A surface of β-strands and loops, dotted with prolines and glycines, poses a chemical problem: a binder must cover nonpolar groups while finding partners for the polar groups it takes away from water. Here that surface belongs to a YtkA-like domain-containing protein from Rhodospirillales, and the binder is a nanobody. All structures and binding changes described are computational predictions rather than observations.

Target sequence: MRLKLMAVMSMVVGLGAASSTALADPRDYRFEAVDSQVAVSSTATVAVRLIHLPDGKPVAGAILFQPRMEMPMGNMAPMPTKVAPNTPDGKGIYPFTADIGMAGPWTLTVSAKVQGEATTISGSVPFVAAAAAHSSADHKH

Starting nanobody sequence: QVQLQESGGGLVQAGGSLRLSCAASGSISSDYWTTWYRQAPGKQREWVATMMSDGRIIYASSVEGRFTLSRDNAKNTVYLQMNSLKPEDTAVYYCNLFDDNKNYWGQGTQVTVSS

Here is the predicted structure of the unmutated complex.
């Protein structure tokens, strides 16, 4: 208890360094794909982790919002598709269901609110969709 | 500020080969993704191939077995080797890099395959 008060007073003494509220740095977080290769499917699963870079650990309990799933098209407008969040696993995996109608590259753009952070974290995660034409390939015989 | 320059396009007879290059200038990481697209006159832009940062490559079915994507990280350059070219491969070819949450695009290079 009293060590926290001493740390706060130390921040006050250090006024020459910054306007020192302890601000979250959005550069301390990165979204990454659970698997960068996804299926062509109207109900494809697309999943990310949110990583806290200073300790390398996944962030559980974030609220992810405003997902956008788009195929980049260069000088033309990106081709968007439907995407919706599913229930997180509670261990730092955040799944989405997306309508991936075409093979090729797709980008998920998403925002997160992290407990104890004032700043919204945003990022884009690349995926590549491949046609999964062979159900018998999963039988390994 | 990353800039991409495609090169290696030209006129070739059906059955011939071309090698396209995409050179990146500026600061990029070693973990970028590379994609080639193409666009024929009056058609929508079509995906050709993608190399992920881990080196896995996925090709569109129309080019699989004929085109080979590669990269030289020391030169920040990616290559598209195009063999057994067909008239339907005629298009402007665009390279894309995805690095650090940003997409970068080249201006394109023309490939014309005569029958």

Residues are numbered sequentially along each chain, not by an antibody scheme. At the outset, the nanobody's CDR loops meet the target strand from Ser124 to Val128, while its framework residues Tyr37, Arg45 and Trp105 engage the target loop around Pro72 and Met73. Each candidate is compared with the parent sequence, the best design up to that point.

In the event of Phe98Ser and Asn101Thr together, affinity for the target will probably fall sharply. In the parent's CDR3, Phe98 lies against target Ser124 and Pro126, and Asn101 hydrogen-bonds to the Ser124 backbone. The candidate has no reliable bound structure. Losing the ring or the amide could be responsible, and the pair cannot distinguish them.

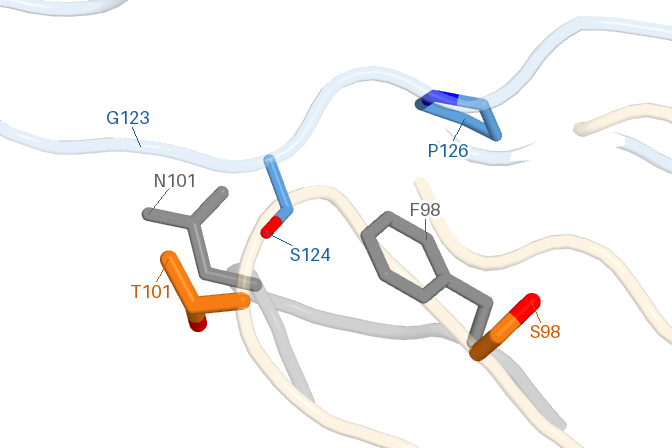
Phe98Ser and Asn101Thr laid onto the parent's pose near target Gly123, Ser124 and Pro126, with old side chains gray, new ones orange and target residues blue. Here and below, any dashes link polar atoms that lie close in one sampled model; the text goes by what most predictions agree on, which may be fewer bonds.

Following Met52Leu in CDR2, the modelled complex shows greatly impaired binding. Met52 rests on target Val128, whereas the leucine variant cannot be placed with confidence. Both residues are hydrophobic, so the flexible, unbranched methionine may fit where a branched chain does not.

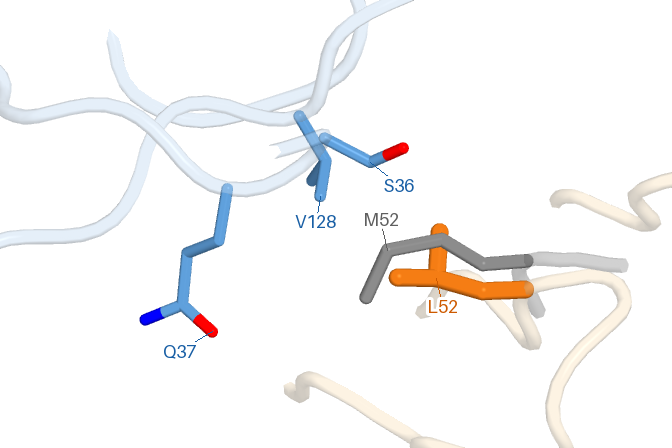
Met52Leu beside target Ser36, Gln37 and Val128.

When Asn101Tyr is introduced, the predicted complex is weaker. The ring lies on target Gly123 and Ser124, but the hydrogen bond to the Ser124 backbone disappears, as does the one from nanobody Tyr37 to the backbone of target Pro72. The added packing apparently fails to repay these losses.

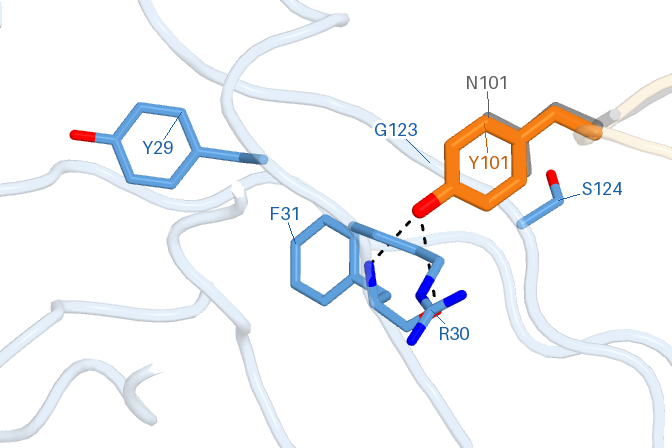
Asn101Tyr with target Tyr29, Arg30, Phe31, Gly123 and Ser124.

With Arg56His in CDR2, affinity will probably drop steeply. Arg56 only grazes target Asp35, Ser36 and Gln37, yet the candidate's placement becomes uncertain. Histidine is shorter and mostly neutral, so it may forfeit an attraction to the aspartate.

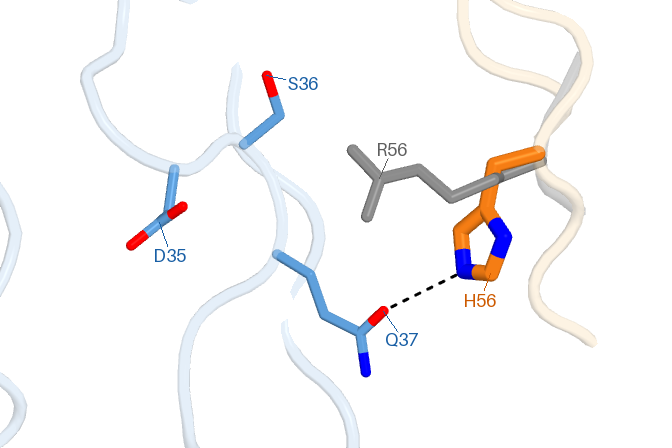
Arg56His near target Asp35, Ser36 and Gln37.

Following Trp33Tyr and Arg56Ser, predicted binding is severely impaired. Trp33, in CDR1, spans target Ser36, Pro126, Phe127 and Val128. The pair shrinks that ring and removes the charge near target Asp35, and no dependable pose emerges. Either mutation could account for this.

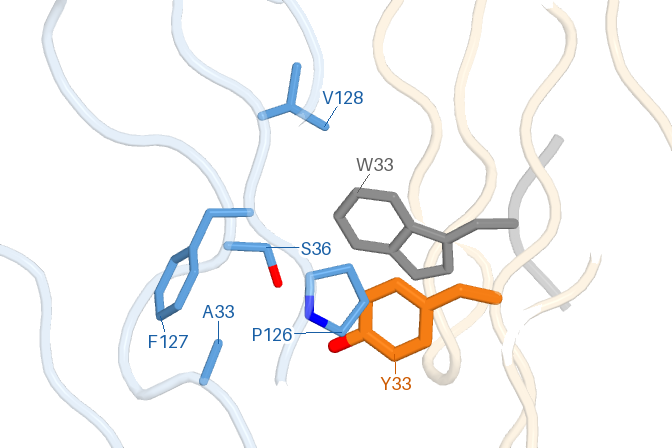
Trp33Tyr among target Ala33, Ser36, Pro126, Phe127 and Val128.

When Thr50Ser is introduced in CDR2, the computed complex is much weaker. Thr50 just brushes target Pro105 and Val128, but deleting its methyl group leaves the binding geometry unresolved. So light a contact does not explain so large an effect.

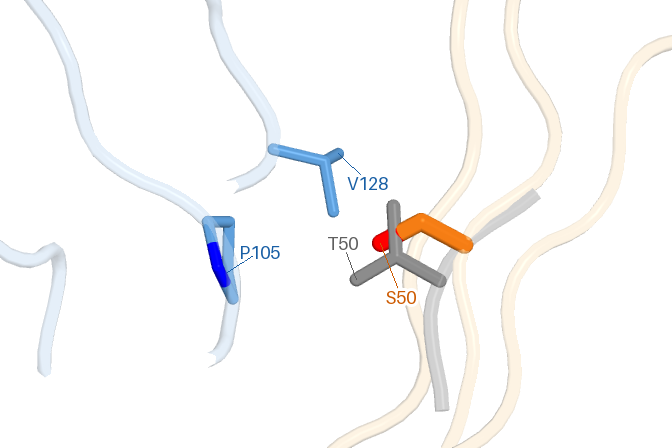
Thr50Ser next to target Pro105 and Val128.

In the event of Thr50Met, affinity will probably decrease greatly. A longer nonpolar chain replaces the threonine near target Pro105 and Val128, and again no trustworthy pose results. Since both smaller and larger residues fare poorly, threonine's compact, β-branched shape may be what suits this space.

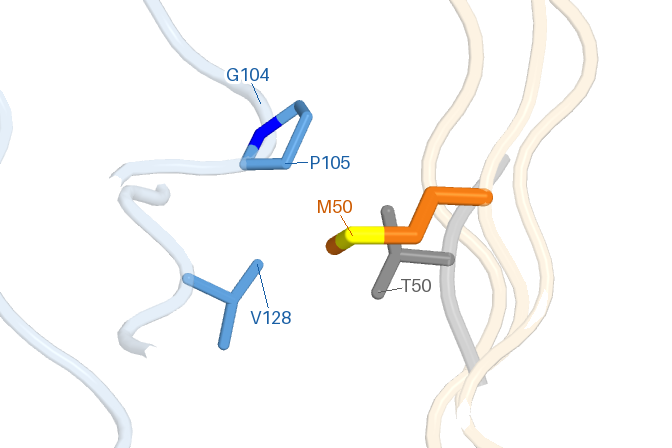
Thr50Met with target Gly104, Pro105 and Val128.

Following Phe98Gly, the model shows far poorer binding and no well-defined complex. Glycine removes the entire side chain that covers target Ser124 and Pro126. Aromatic rings pack well against proline, so the likely cost is an empty space, perhaps compounded by a floppier CDR3.

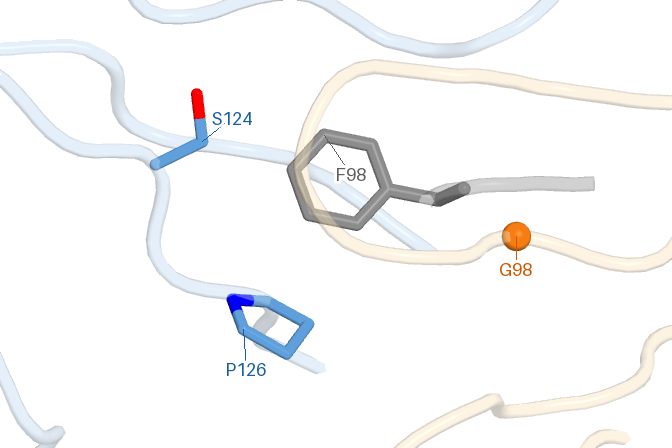
Phe98Gly opposite target Ser124 and Pro126.

When Thr35Asp is introduced in CDR1, the predicted complex is far weaker. Thr35 lightly touches target Pro105, while the variant has no credible placement. A carboxylate is costly to strip of water, and a proline ring offers nothing to offset its charge.

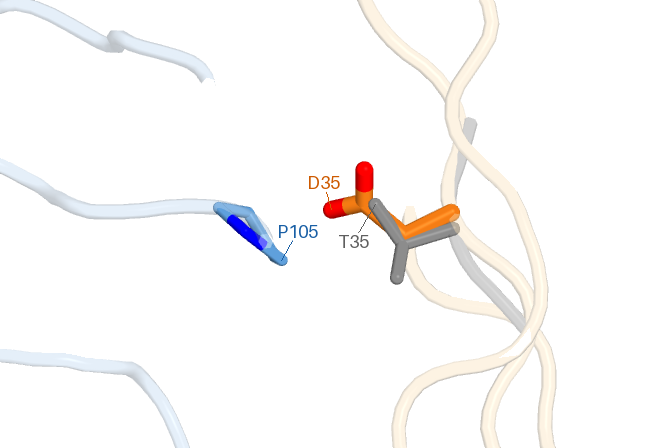
Thr35Asp facing target Pro105.

With Asn101Leu, affinity will probably decrease, and the bound arrangement is uncertain. Leucine is close to asparagine in size, but its side chain cannot hydrogen-bond to the backbone of target Ser124. Together with the tyrosine result, this suggests that the amide matters more than nonpolar bulk. The starting sequence remains the parent.

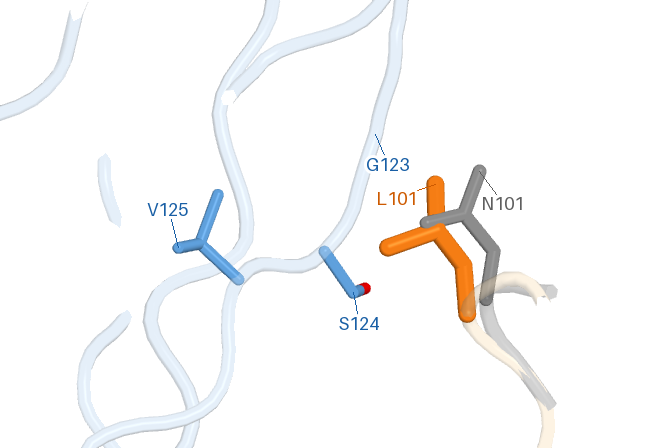
Asn101Leu laid onto the parent's pose beside target Gly123, Ser124 and Val125.

Following Asn103His in CDR3, the modelled complex shows greatly improved binding. Asn103 has no persistent contact with the target, whereas histidine lies against target Pro72 and hydrogen-bonds to Thr107. Imidazole combines a flat face with polar nitrogens, which plausibly suits these adjacent nonpolar and polar partners. This candidate becomes the parent sequence.

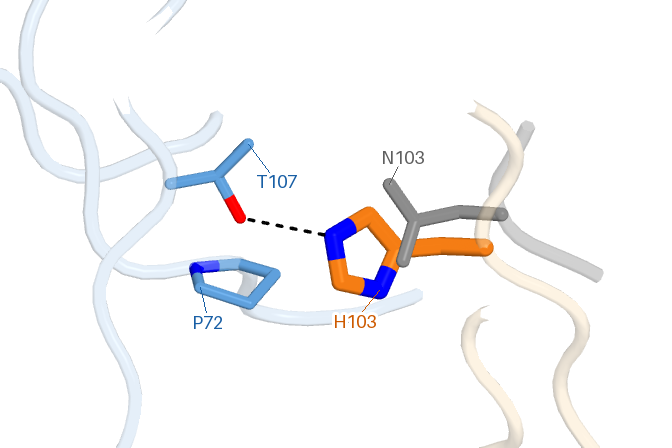
Asn103His with target Pro72 and Thr107.

When Thr35Asn is introduced, the predicted complex is tighter. In the current parent Thr35 sits against target Pro105, and asparagine does the same, so the contacts do not explain the gain. The contrast with the similarly shaped aspartate, although tested in an earlier parent, suggests that this position accepts polarity but not negative charge. Asn35 is carried forward with His103.

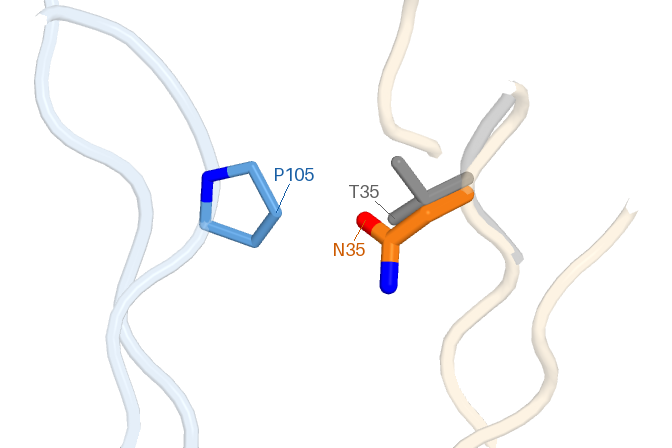
Thr35Asn against target Pro105.

In the event of Arg56Asp, affinity will probably fall a long way. Arg56 now forms a salt bridge with target Asp35, and the charge reversal yields no reliable pose. Repulsion between the two carboxylates is a reasonable inference, added to the loss of positive charge that histidine also entails.

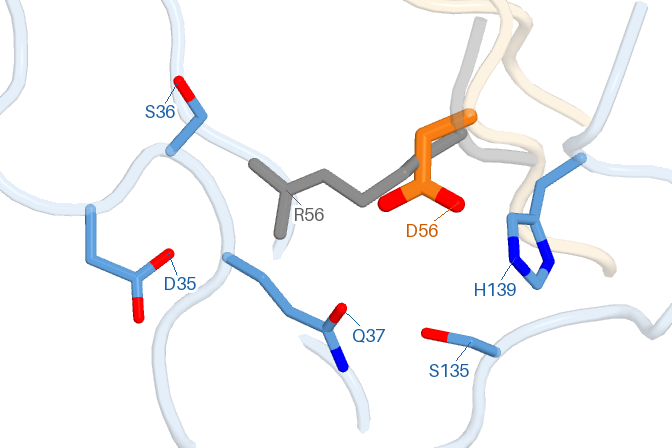
Arg56Asp laid onto the parent's pose near target Asp35, Ser36, Gln37, Ser135 and His139.

Following Gly55Ser and Phe98Leu, computed binding is impaired. Position 55, in CDR2, makes no lasting target contact with either residue. Leu98 keeps target Pro126 but no longer reaches Ser124. Nanobody Ile58 gains contact with target Ala130, while Tyr37 and Arg45 lose their backbone hydrogen bonds to target Pro72 and Met73, and Arg45 its packing on Met73. The interface seems to shift, though neither mutation is isolated as the cause.

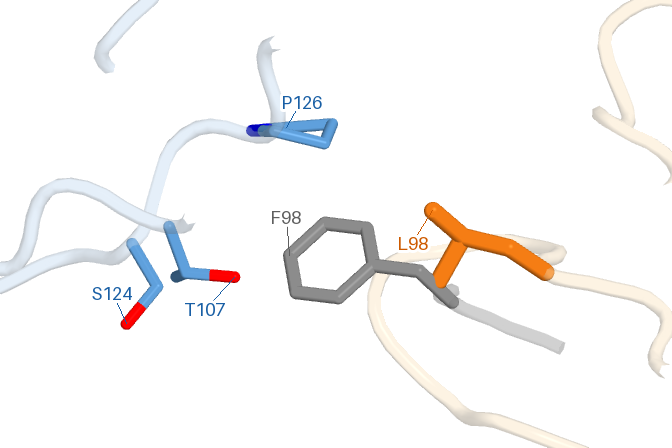
Phe98Leu with target Thr107, Ser124 and Pro126.

When Thr50Tyr and Phe98Trp are introduced, the predicted complex is much weaker and its geometry doubtful. In the parent, Thr50 sits on target Val128 and Phe98 on Ser124 and Pro126. Both replacements are larger, so crowding is plausible at either position.

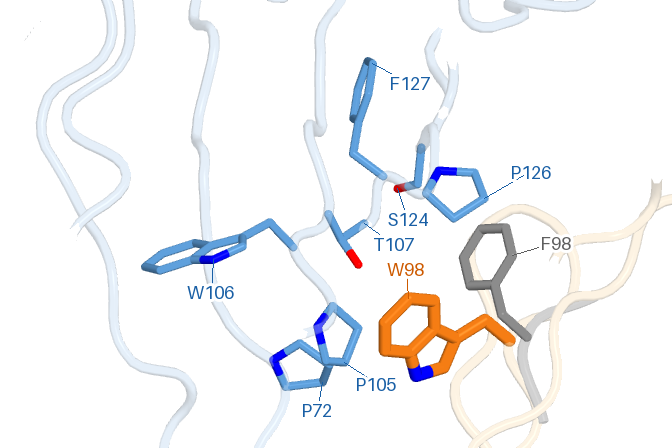
Phe98Trp laid onto the parent's pose among target Pro72, Pro105, Thr107, Ser124 and Pro126.

With Phe98Leu and His103Tyr, affinity will probably decrease sharply. Tyr103 preserves histidine's contact with target Pro72 and its hydrogen bond to Thr107. Leu98 again holds only target Pro126, and nanobody Ile58 again picks up Ala130. Meanwhile, nanobody Arg45 stops packing against target Met73, and Asn101 loses its bond to the Ser124 backbone. Both Leu98 candidates disturb other contacts, which casts suspicion on leucine without clearing tyrosine.

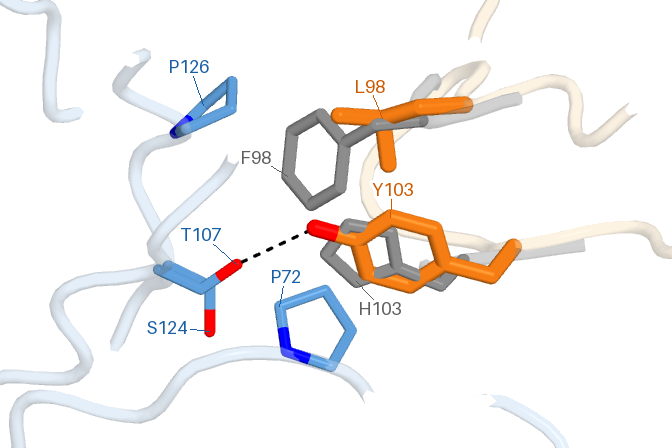
His103Tyr and Phe98Leu with target Pro72, Thr107, Ser124 and Pro126.

Following Trp33Thr, the modelled complex shows impaired binding. Where the indole covers target Ser36, Pro126, Phe127 and Val128, threonine only skims Pro126. Nanobody Arg56 gains a hydrogen bond to target Ser36, apparently too little to replace that broad surface.

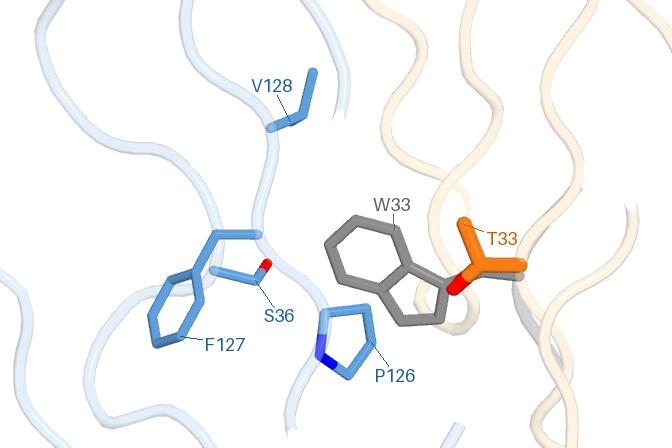
Trp33Thr beside target Ser36, Pro126, Phe127 and Val128.

When Ile57Ala and Ile58Val are introduced in CDR2, the predicted complex is tighter. Position 57 has no stable target contact before or after. Val58 retains isoleucine's contact with target Val128 but gives up Gln37, and nanobody Arg56 loses its salt bridge to target Asp35. These losses do not explain the improvement, and neither mutation can be credited alone. They do suggest that the salt bridge itself is not the whole of arginine's value. Both mutations are kept.

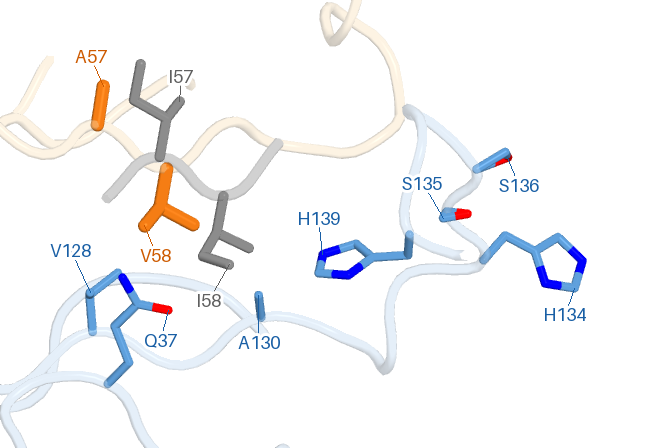
Ile58Val and Ile57Ala near target Gln37, Val128, Ala130 and His134.

This last candidate is the best overall, combining Thr35Asn, Ile57Ala, Ile58Val and Asn103His. Its interface is modelled with confidence, and it is predicted to bind far better than the starting nanobody.

Final sequence: QVQLQESGGGLVQAGGSLRLSCAASGSISSDYWTNWYRQAPGKQREWVATMMSDGRAVYASSVEGRFTLSRDNAKNTVYLQMNSLKPEDTAVYYCNLFDDNKHYWGQGTQVTVSS

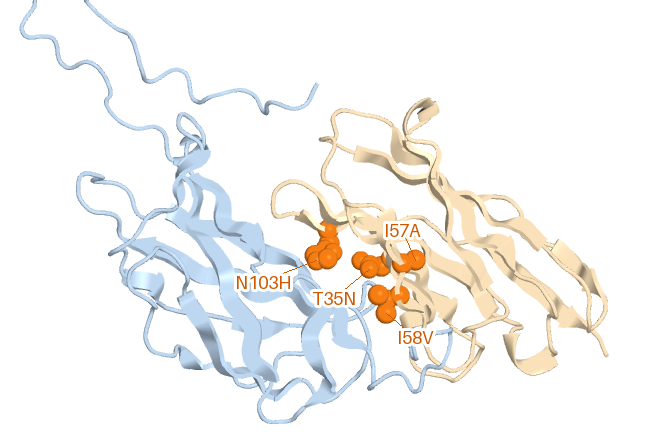
The final complex, with the target pale blue, the nanobody pale orange and the side chains that differ from the start as orange spheres.

For this target, the predictions favor close nonpolar coverage of Pro126 and Val128. On the nanobody, that means a broad aromatic at 33, phenylalanine at 98, compact threonine at 50 and flexible methionine at 52, with valine sufficient at 58 when paired with Ala57. They also favor neutral polar groups: Asn101 bonding to the backbone of target Ser124, Asn35 against target Pro105, and His103 joining target Pro72 and Thr107, the source of the largest predicted gain. Arginine is preferred at 56.

Other contacts come from positions that are never varied. Nanobody Tyr37 and Arg45 bond to the backbone of target Pro72 and Met73, and Trp105 covers that loop. Nanobody Trp47 lies across target Ala103 to Pro105, Gln39 bonds to target Asn75, and Asp31 pairs with target Arg30. The predictions argue against negative charge at nanobody positions 35 and 56, stripping the rings from 33 or 98, resizing 50, branching at 52, and trading the amide at 101 for bulk.